Client: A phenylalanine on the first helix of my target, a MIP18 family-like domain-containing protein from Bacteroidota, faces my nanobody.

Target: MNTIFDLAQRITKVEHPYIKNSLTNLGIVTDIDLEDDLVQLEFVWPFPNIPIREELIASIENVVNDLGFKLSFTERIMTPQEKNEFLVLEKSGWKGKPKA

Starting nanobody: DVQLVESGGGLVQPGGSLRLSCAASGRPISDNTMGWFRQAPGKAREFVVAIKPSGSTEDAVSLEGRFTISRDNAKNTVYLQINSLRPEDTAVYYCASAVRRRGRVGSGLVLEVYWGQGTLVTVSS

Folding the sequences together gives this model.
Amino acid sequence: MNTIFDLAQRITKVEHPYIKNSLTNLGIVTDIDLEDDLVQLEFVWPFPNIPIREELIASIENVVNDLGFKLSFTERIMTPQEKNEFLVLEKSGWKGKPKA
Amino acid sequence: DVQLVESGGGLVQPGGSLRLSCAASGRPISDNTMGWFRQAPGKAREFVVAIKPSGSTEDAVSLEGRFTISRDNAKNTVYLQINSLRPEDTAVYYCASAVRRRGRVGSGLVLEVYWGQGTLVTVSS
């Protein structure tokens, strides 16, 4: 039986491929909720046309599906303030891989 | 940050009862989903029971209702009542808290889980 504890434990460990930080800490994945077997959350992108958008969504969807839950999500672009906060974390955690 | 400290474990005889406590600090337990897990030697950690902020509870069906969660919000403490103890209930019991807090970026909430160190329950004749 999988619960919100299993979801929280797994989903917060999903890291960005190029930044040493989780997608949740980076603000890319937020407002996670679980009701019955449905996980609801929002993807918040630091800029439009993120080259790895599908890879990032898949990394979250795989965790949700592995726990036996369904995923429903919305998407938006970070505000300028959110982007500034994100860039601080990106700079501190950059893994040295090229950006797309 | 949340800290969780379990207590009340020990050696008990089959058929007996035991109450475990989980003292929480850092955040009110009334805002979080609180839960109990256990891990028997050589096995994966398994879900026992949880209580949501609303007060509603959920337990693992395989445990046949022998495990009851309760809380005292004023003491910031969660309890696990274990009845009709069996040798297979021997395990380290862990308290867990699922917390929603404001994240580093934006105003959205980040979901985190905190664990206690565990308390050992041994059921032996």

Consultant: That is target Phe5, surrounded by binder Thr33, Phe37, Ala96, Ala98 and Val113, numbered sequentially rather than by an antibody scheme. All structures and binding outcomes here are computed, not measured.

Client: The first design puts serine in place of binder Thr33, which touches target Ile4 and Phe5 from CDR1, and tyrosine in place of Leu109, whose CDR3 backbone hydrogen-bonds to target Thr30 and Asp31. Does that improve binding?

Consultant: Yes, by prediction, and it becomes the working design. Ser33 keeps only Phe5, and Tyr109 preserves the backbone bonds. Binder Ala50 now meets Phe5 and binder Trp115 bonds to target Gln9, which may help, though neither edit can be credited alone.

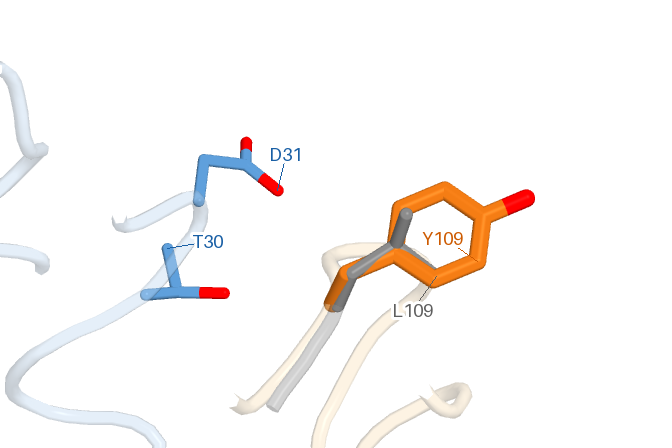
Tyrosine (orange) in place of Leu109 (gray), with target Thr30 and Asp31 (blue). These views use one predicted model apiece and draw its polar contacts as dashes; the text follows the consensus of the predictions, so the two can differ.

Client: Is glutamate in place of both Gly35, which grazes target Phe5, and Tyr109, bonded to target Thr30 and Asp31, an upgrade?

Consultant: No, a predicted downgrade. Glu109 keeps those bonds and Glu35 bonds to target Thr3, but binder Ser33 and Ala50 lose Phe5. A charge may sit poorly beside that ring.

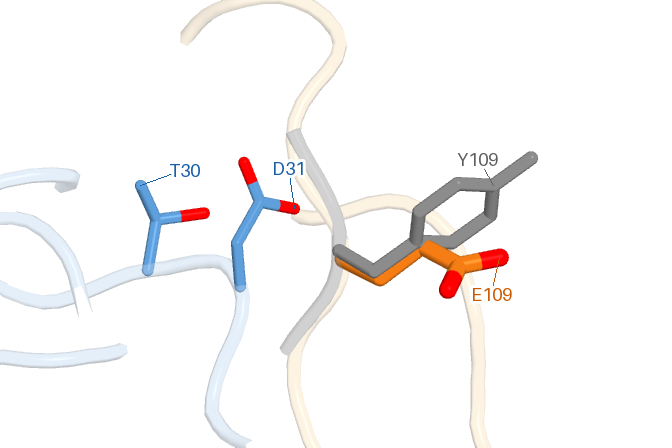
Glutamate in place of Tyr109, with target Thr30 and Asp31.

Client: In CDR3, Val105 nestles among target Leu26, Gly27, Glu82, Glu85 and Phe86, while Val110 touches target Thr24. How does asparagine in place of Val105, with serine in place of Val110, rank?

Consultant: Far below the working design in predicted binding. Both positions lose their packing, and binder Gly106 loses its backbone bond to target Glu85, although binder Arg104 gains a salt bridge there. Polar side chains probably replace the valines' hydrophobic contacts poorly.

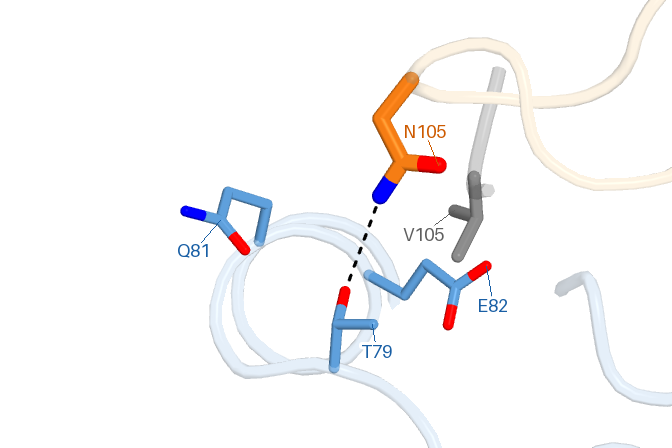
Asparagine in place of Val105, old binder overlaid on the new pose, with target Thr79, Gln81 and Glu82.

Client: Does binding improve with isoleucine in place of Val110, on target Thr24, and tryptophan in place of Leu111, among target Ile4, Leu7, Ala8 and Ile32?

Consultant: No, modelled binding worsens. Ile110 keeps Thr24, while Trp111 bonds to Ile32's backbone but loses Leu7. Its ring may be too bulky to seat as leucine does.

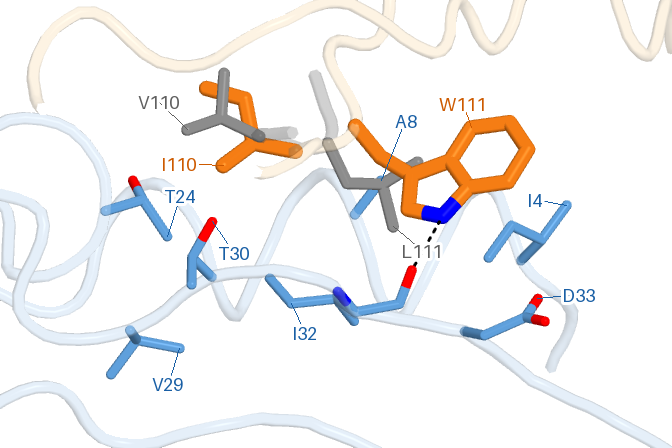
Tryptophan in place of Leu111 and isoleucine in place of Val110, with target Ile4, Ala8, Thr24 and Ile32.

Client: Is asparagine in place of Val105, by target Leu26, an upgrade alongside phenylalanine in place of Tyr109, on target Thr30 and Asp31?

Consultant: No, a large predicted downgrade. Phe109 retains the backbone bonds, but Asn105 rests only against target Glu85, and binder Gly106 again loses its bond. Asparagine, shared by two steep drops, is the likely cause.

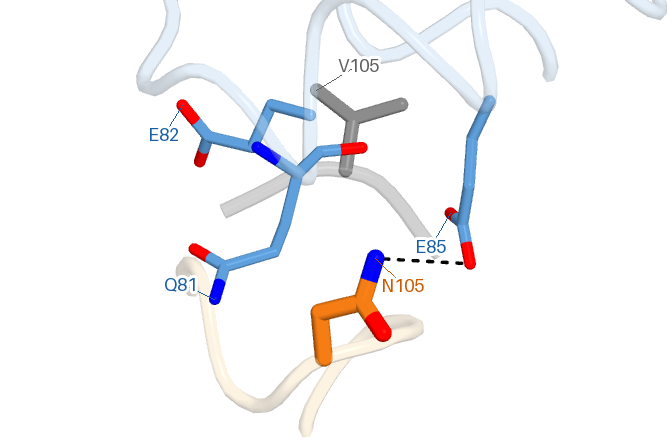
Asparagine in place of Val105, old binder overlaid on the new pose, with target Gln81, Glu82 and Glu85.

Client: Where would you rank threonine in place of Arg104, which skims target Asn25 and Glu85, plus leucine in place of Val105, in the target's Leu26 patch?

Consultant: Level with the working design, as computed, so neither is kept. Thr104 bonds to Asn25's backbone, and Leu105 holds the patch and adds target Met78. Losing binder Gly106's bond may offset the gains.

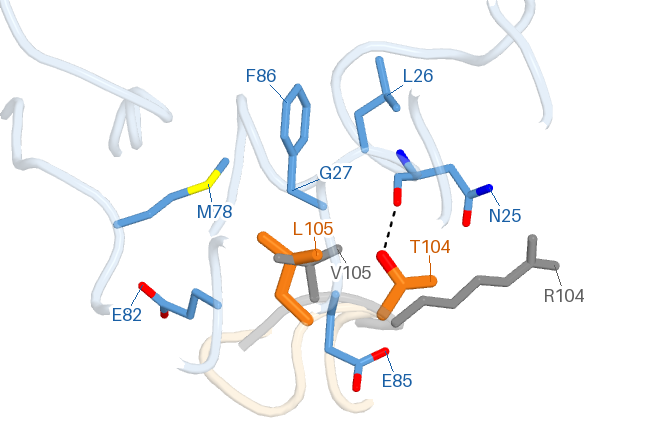
Leucine in place of Val105 and threonine in place of Arg104, with target Asn25, Leu26, Met78 and Glu85.

Client: Does glutamine in place of Ser33, on target Phe5, with tyrosine in place of Arg104, loosely near target Asn25, improve binding?

Consultant: Yes, in the prediction, and both carry forward. Gln33 keeps Phe5, and Tyr104 lies against Asn25. A ring may offer a steadier surface than flexible arginine, though either edit could be responsible.

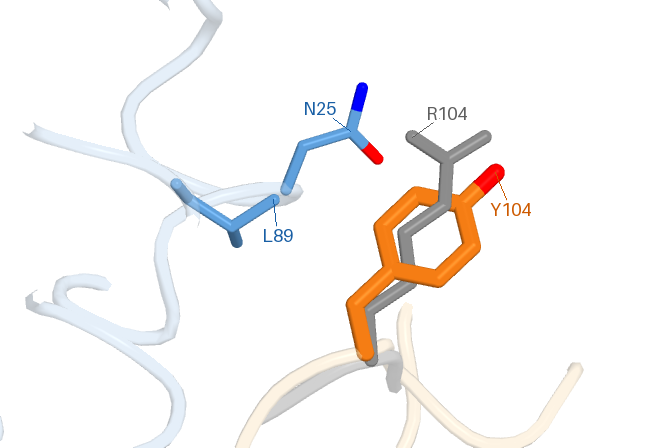
Tyrosine in place of Arg104, with target Asn25 and Leu89.

Client: Binder Gly108 brushes target Thr30 and Asp31, where Tyr109's backbone bonds. Is serine in place of Gly108, with asparagine in place of Tyr109, an upgrade?

Consultant: Yes, a predicted upgrade, and both join the working design. Ser108 makes little contact. Asn109 keeps the Thr30 bond, while its side chain bonds to Asp31's backbone and side chain. A short amide plausibly suits this polar loop.

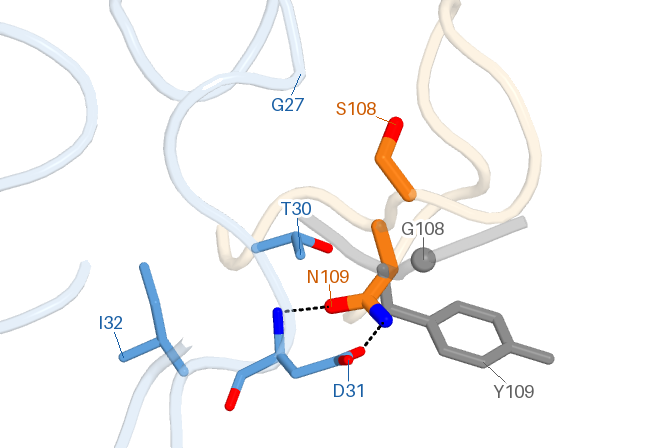
Asparagine in place of Tyr109 and serine in place of Gly108, with target Gly27, Thr30 and Asp31.

Client: How does methionine in place of Gly35, just reaching target Phe5, rank when paired with asparagine in place of Gly106, bonded to target Glu85?

Consultant: Far below the working design, by prediction. No reliable pose emerges, so contacts cannot explain it. Either glycine may occupy a spot too tight for a side chain.

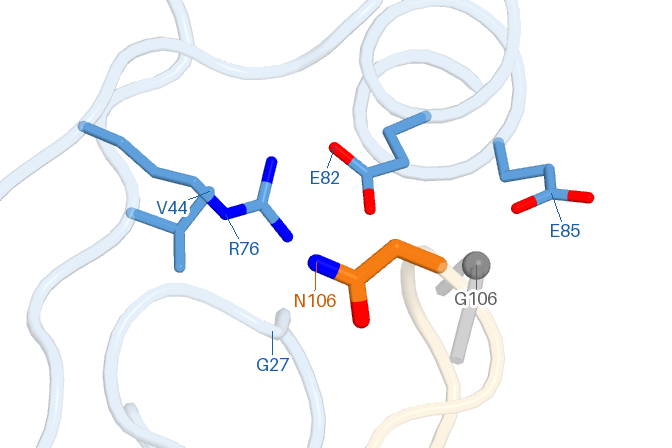
Asparagine in place of Gly106, overlaid on the earlier pose, with target Gly27, Glu82 and Glu85.

Client: Does binding improve with methionine in place of Ala98, against target Phe5, and phenylalanine in place of Val105, against target Leu26 and Met78?

Consultant: No, expected binding is much worse, and the binder's placement is again uncertain. Both edits enlarge closely packed residues, so crowding is a reasonable guess.

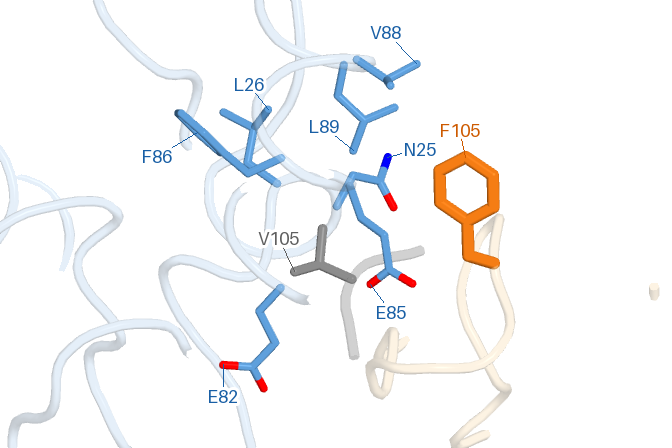
Phenylalanine in place of Val105, overlaid on the earlier pose, with target Leu26, Glu85, Phe86 and Leu89.

Client: Is isoleucine in place of Val105, in that same patch, an upgrade with glycine in place of Ser108, which grazes target Gly27 and Thr30?

Consultant: No, a computed downgrade. Ile105 trades target Met78 for Phe86 and Leu89, and binder Asn109 now meets target Asp31's backbone through its own backbone instead of its side chain. Altered packing or a looser loop could be responsible.

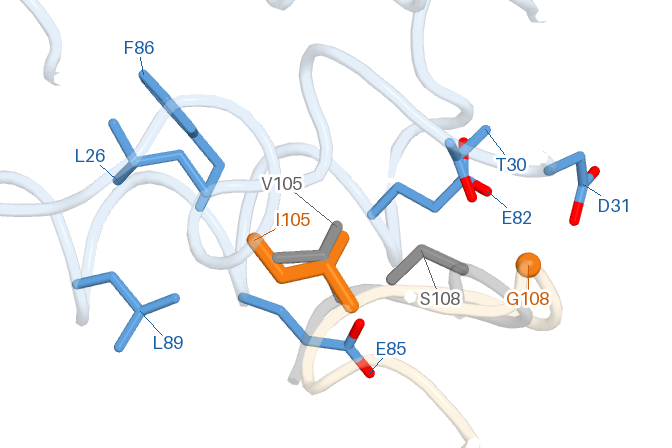
Isoleucine in place of Val105 and glycine in place of Ser108, with target Leu26, Thr30, Asp31 and Phe86.

Client: Where does alanine in place of Gly106, bonded to target Glu85, rank alongside tyrosine in place of Glu112, which skims target Ala8 and Thr12?

Consultant: Far below the working design in modelled binding. The pose changes, Ala106 has no stable contact, and Tyr112 only brushes Ala8. Both designs replacing Gly106 fall sharply, suggesting the loop needs its flexibility, though neither isolates it.

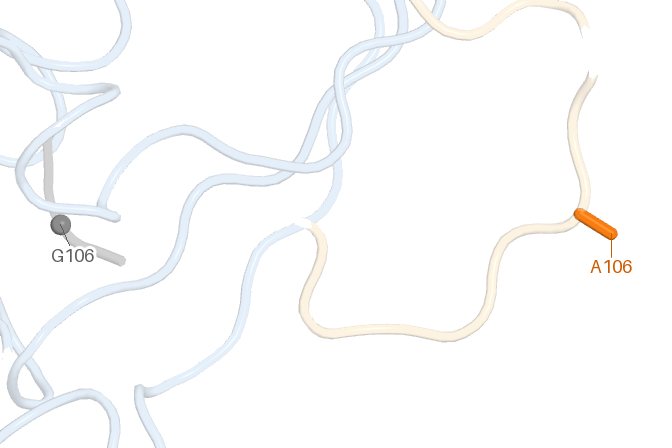
Alanine in place of Gly106, old binder overlaid on the new pose, with no target residue near enough to draw.

Client: Does isoleucine in place of Gln33, now on target Ile4 and Phe5, with serine in place of Tyr104, on target Asn25, improve binding?

Consultant: No, predicted binding weakens. Ile33 keeps both contacts, but Ser104 hardly reaches Asn25, and binder Arg100 loses its salt bridge to target Asp33. The missing ring may explain part of the drop.

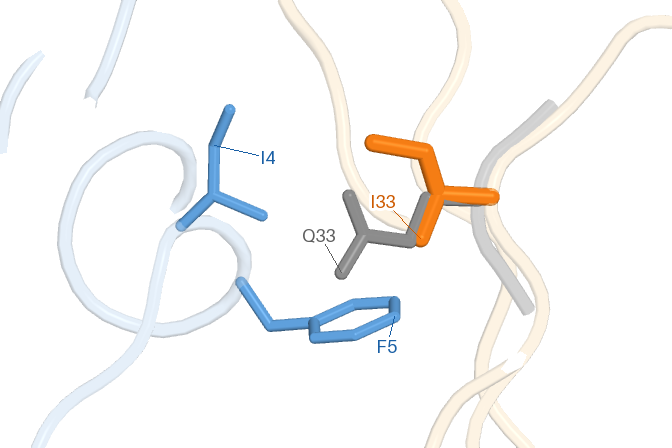
Isoleucine in place of Gln33, with target Ile4 and Phe5.

Client: Is serine in place of Tyr104, on target Asn25, an upgrade with proline in place of Asn109, bonded to target Thr30 and Asp31?

Consultant: No, a steep predicted downgrade. Both positions retain only glancing contact, and binder Arg101 loses its bond to Asn25. Proline lacks both a backbone NH and a polar side chain, which probably dismantles the bonding at 109.

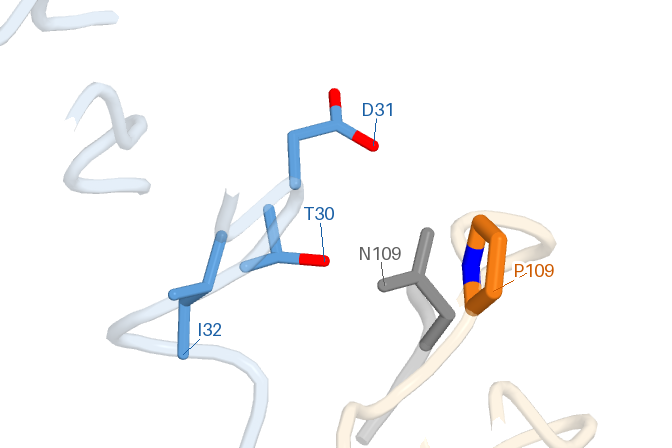
Proline in place of Asn109, with target Thr30, Asp31 and Ile32.

Client: Binder Arg100 pairs with target Asp33 and bonds to target Ile32's backbone. How does methionine in place of Arg100 rank, with asparagine in place of Glu112, loosely near target Ala8 and Thr12?

Consultant: Far below the working design, as computed. Met100 touches Ala8 and Ile32 and makes backbone bonds to target Asp31 and Ile32, while Asn112 stays peripheral. The lost salt bridge seems the likeliest cost.

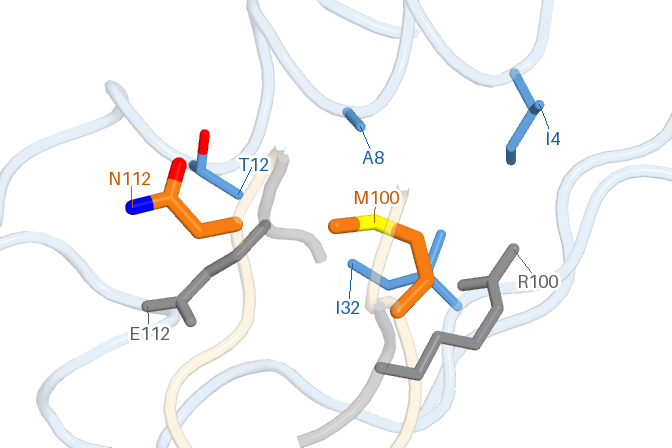
Methionine in place of Arg100 and asparagine in place of Glu112, old binder overlaid on the new pose, with target Ala8, Thr12 and Ile32.

Client: Does binding improve with arginine in place of Ser107, grazing target Glu82, and serine in place of Val113, on target Phe5, Ala8 and Gln9?

Consultant: No, the prediction is roughly neutral, so neither is kept. Arg107 remains marginal. Ser113 still touches Phe5 and bonds to the backbones of Phe5 and Gln9, perhaps compensating for lost packing, while binder Trp115 swaps its Gln9 bond for contact with Phe5.

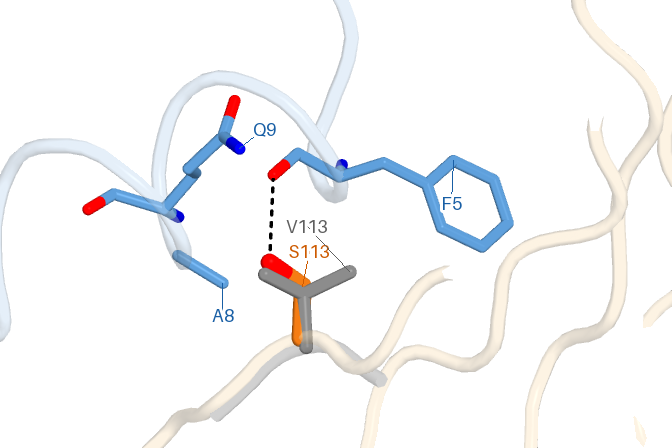
Serine in place of Val113, with target Phe5, Ala8 and Gln9.

Client: Which design is best overall?

Consultant: The one carrying Gln33, Tyr104, Ser108 and Asn109. Its predicted binding is far better than the start's, with a confidently modelled interface.

Final nanobody: DVQLVESGGGLVQPGGSLRLSCAASGRPISDNQMGWFRQAPGKAREFVVAIKPSGSTEDAVSLEGRFTISRDNAKNTVYLQINSLRPEDTAVYYCASAVRRRGYVGSSNVLEVYWGQGTLVTVSS

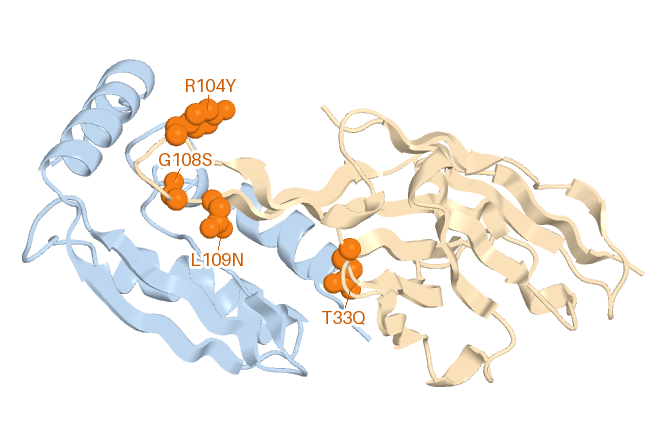
The final complex, target pale blue and binder pale orange, with side chains that differ from the start as orange spheres.

Client: What does this target want from a binder?

Consultant: The predictions favor uncharged packing around target Phe5, leucine at binder 111 beside target Leu7 and Ile32, and a compact hydrophobic residue at binder 105, where valine serves and leucine appears tolerated. Along the target's stretch from Asn25 to Asp33, they favor a ring at binder 104, an amide at 109 with serine before it, and positively charged Arg100. They favor keeping binder Gly35 and Gly106, and avoiding asparagine at 105, bulky replacements at 98, 105 or 111, and proline at 109. Because the edits come in pairs, each preference remains an inference.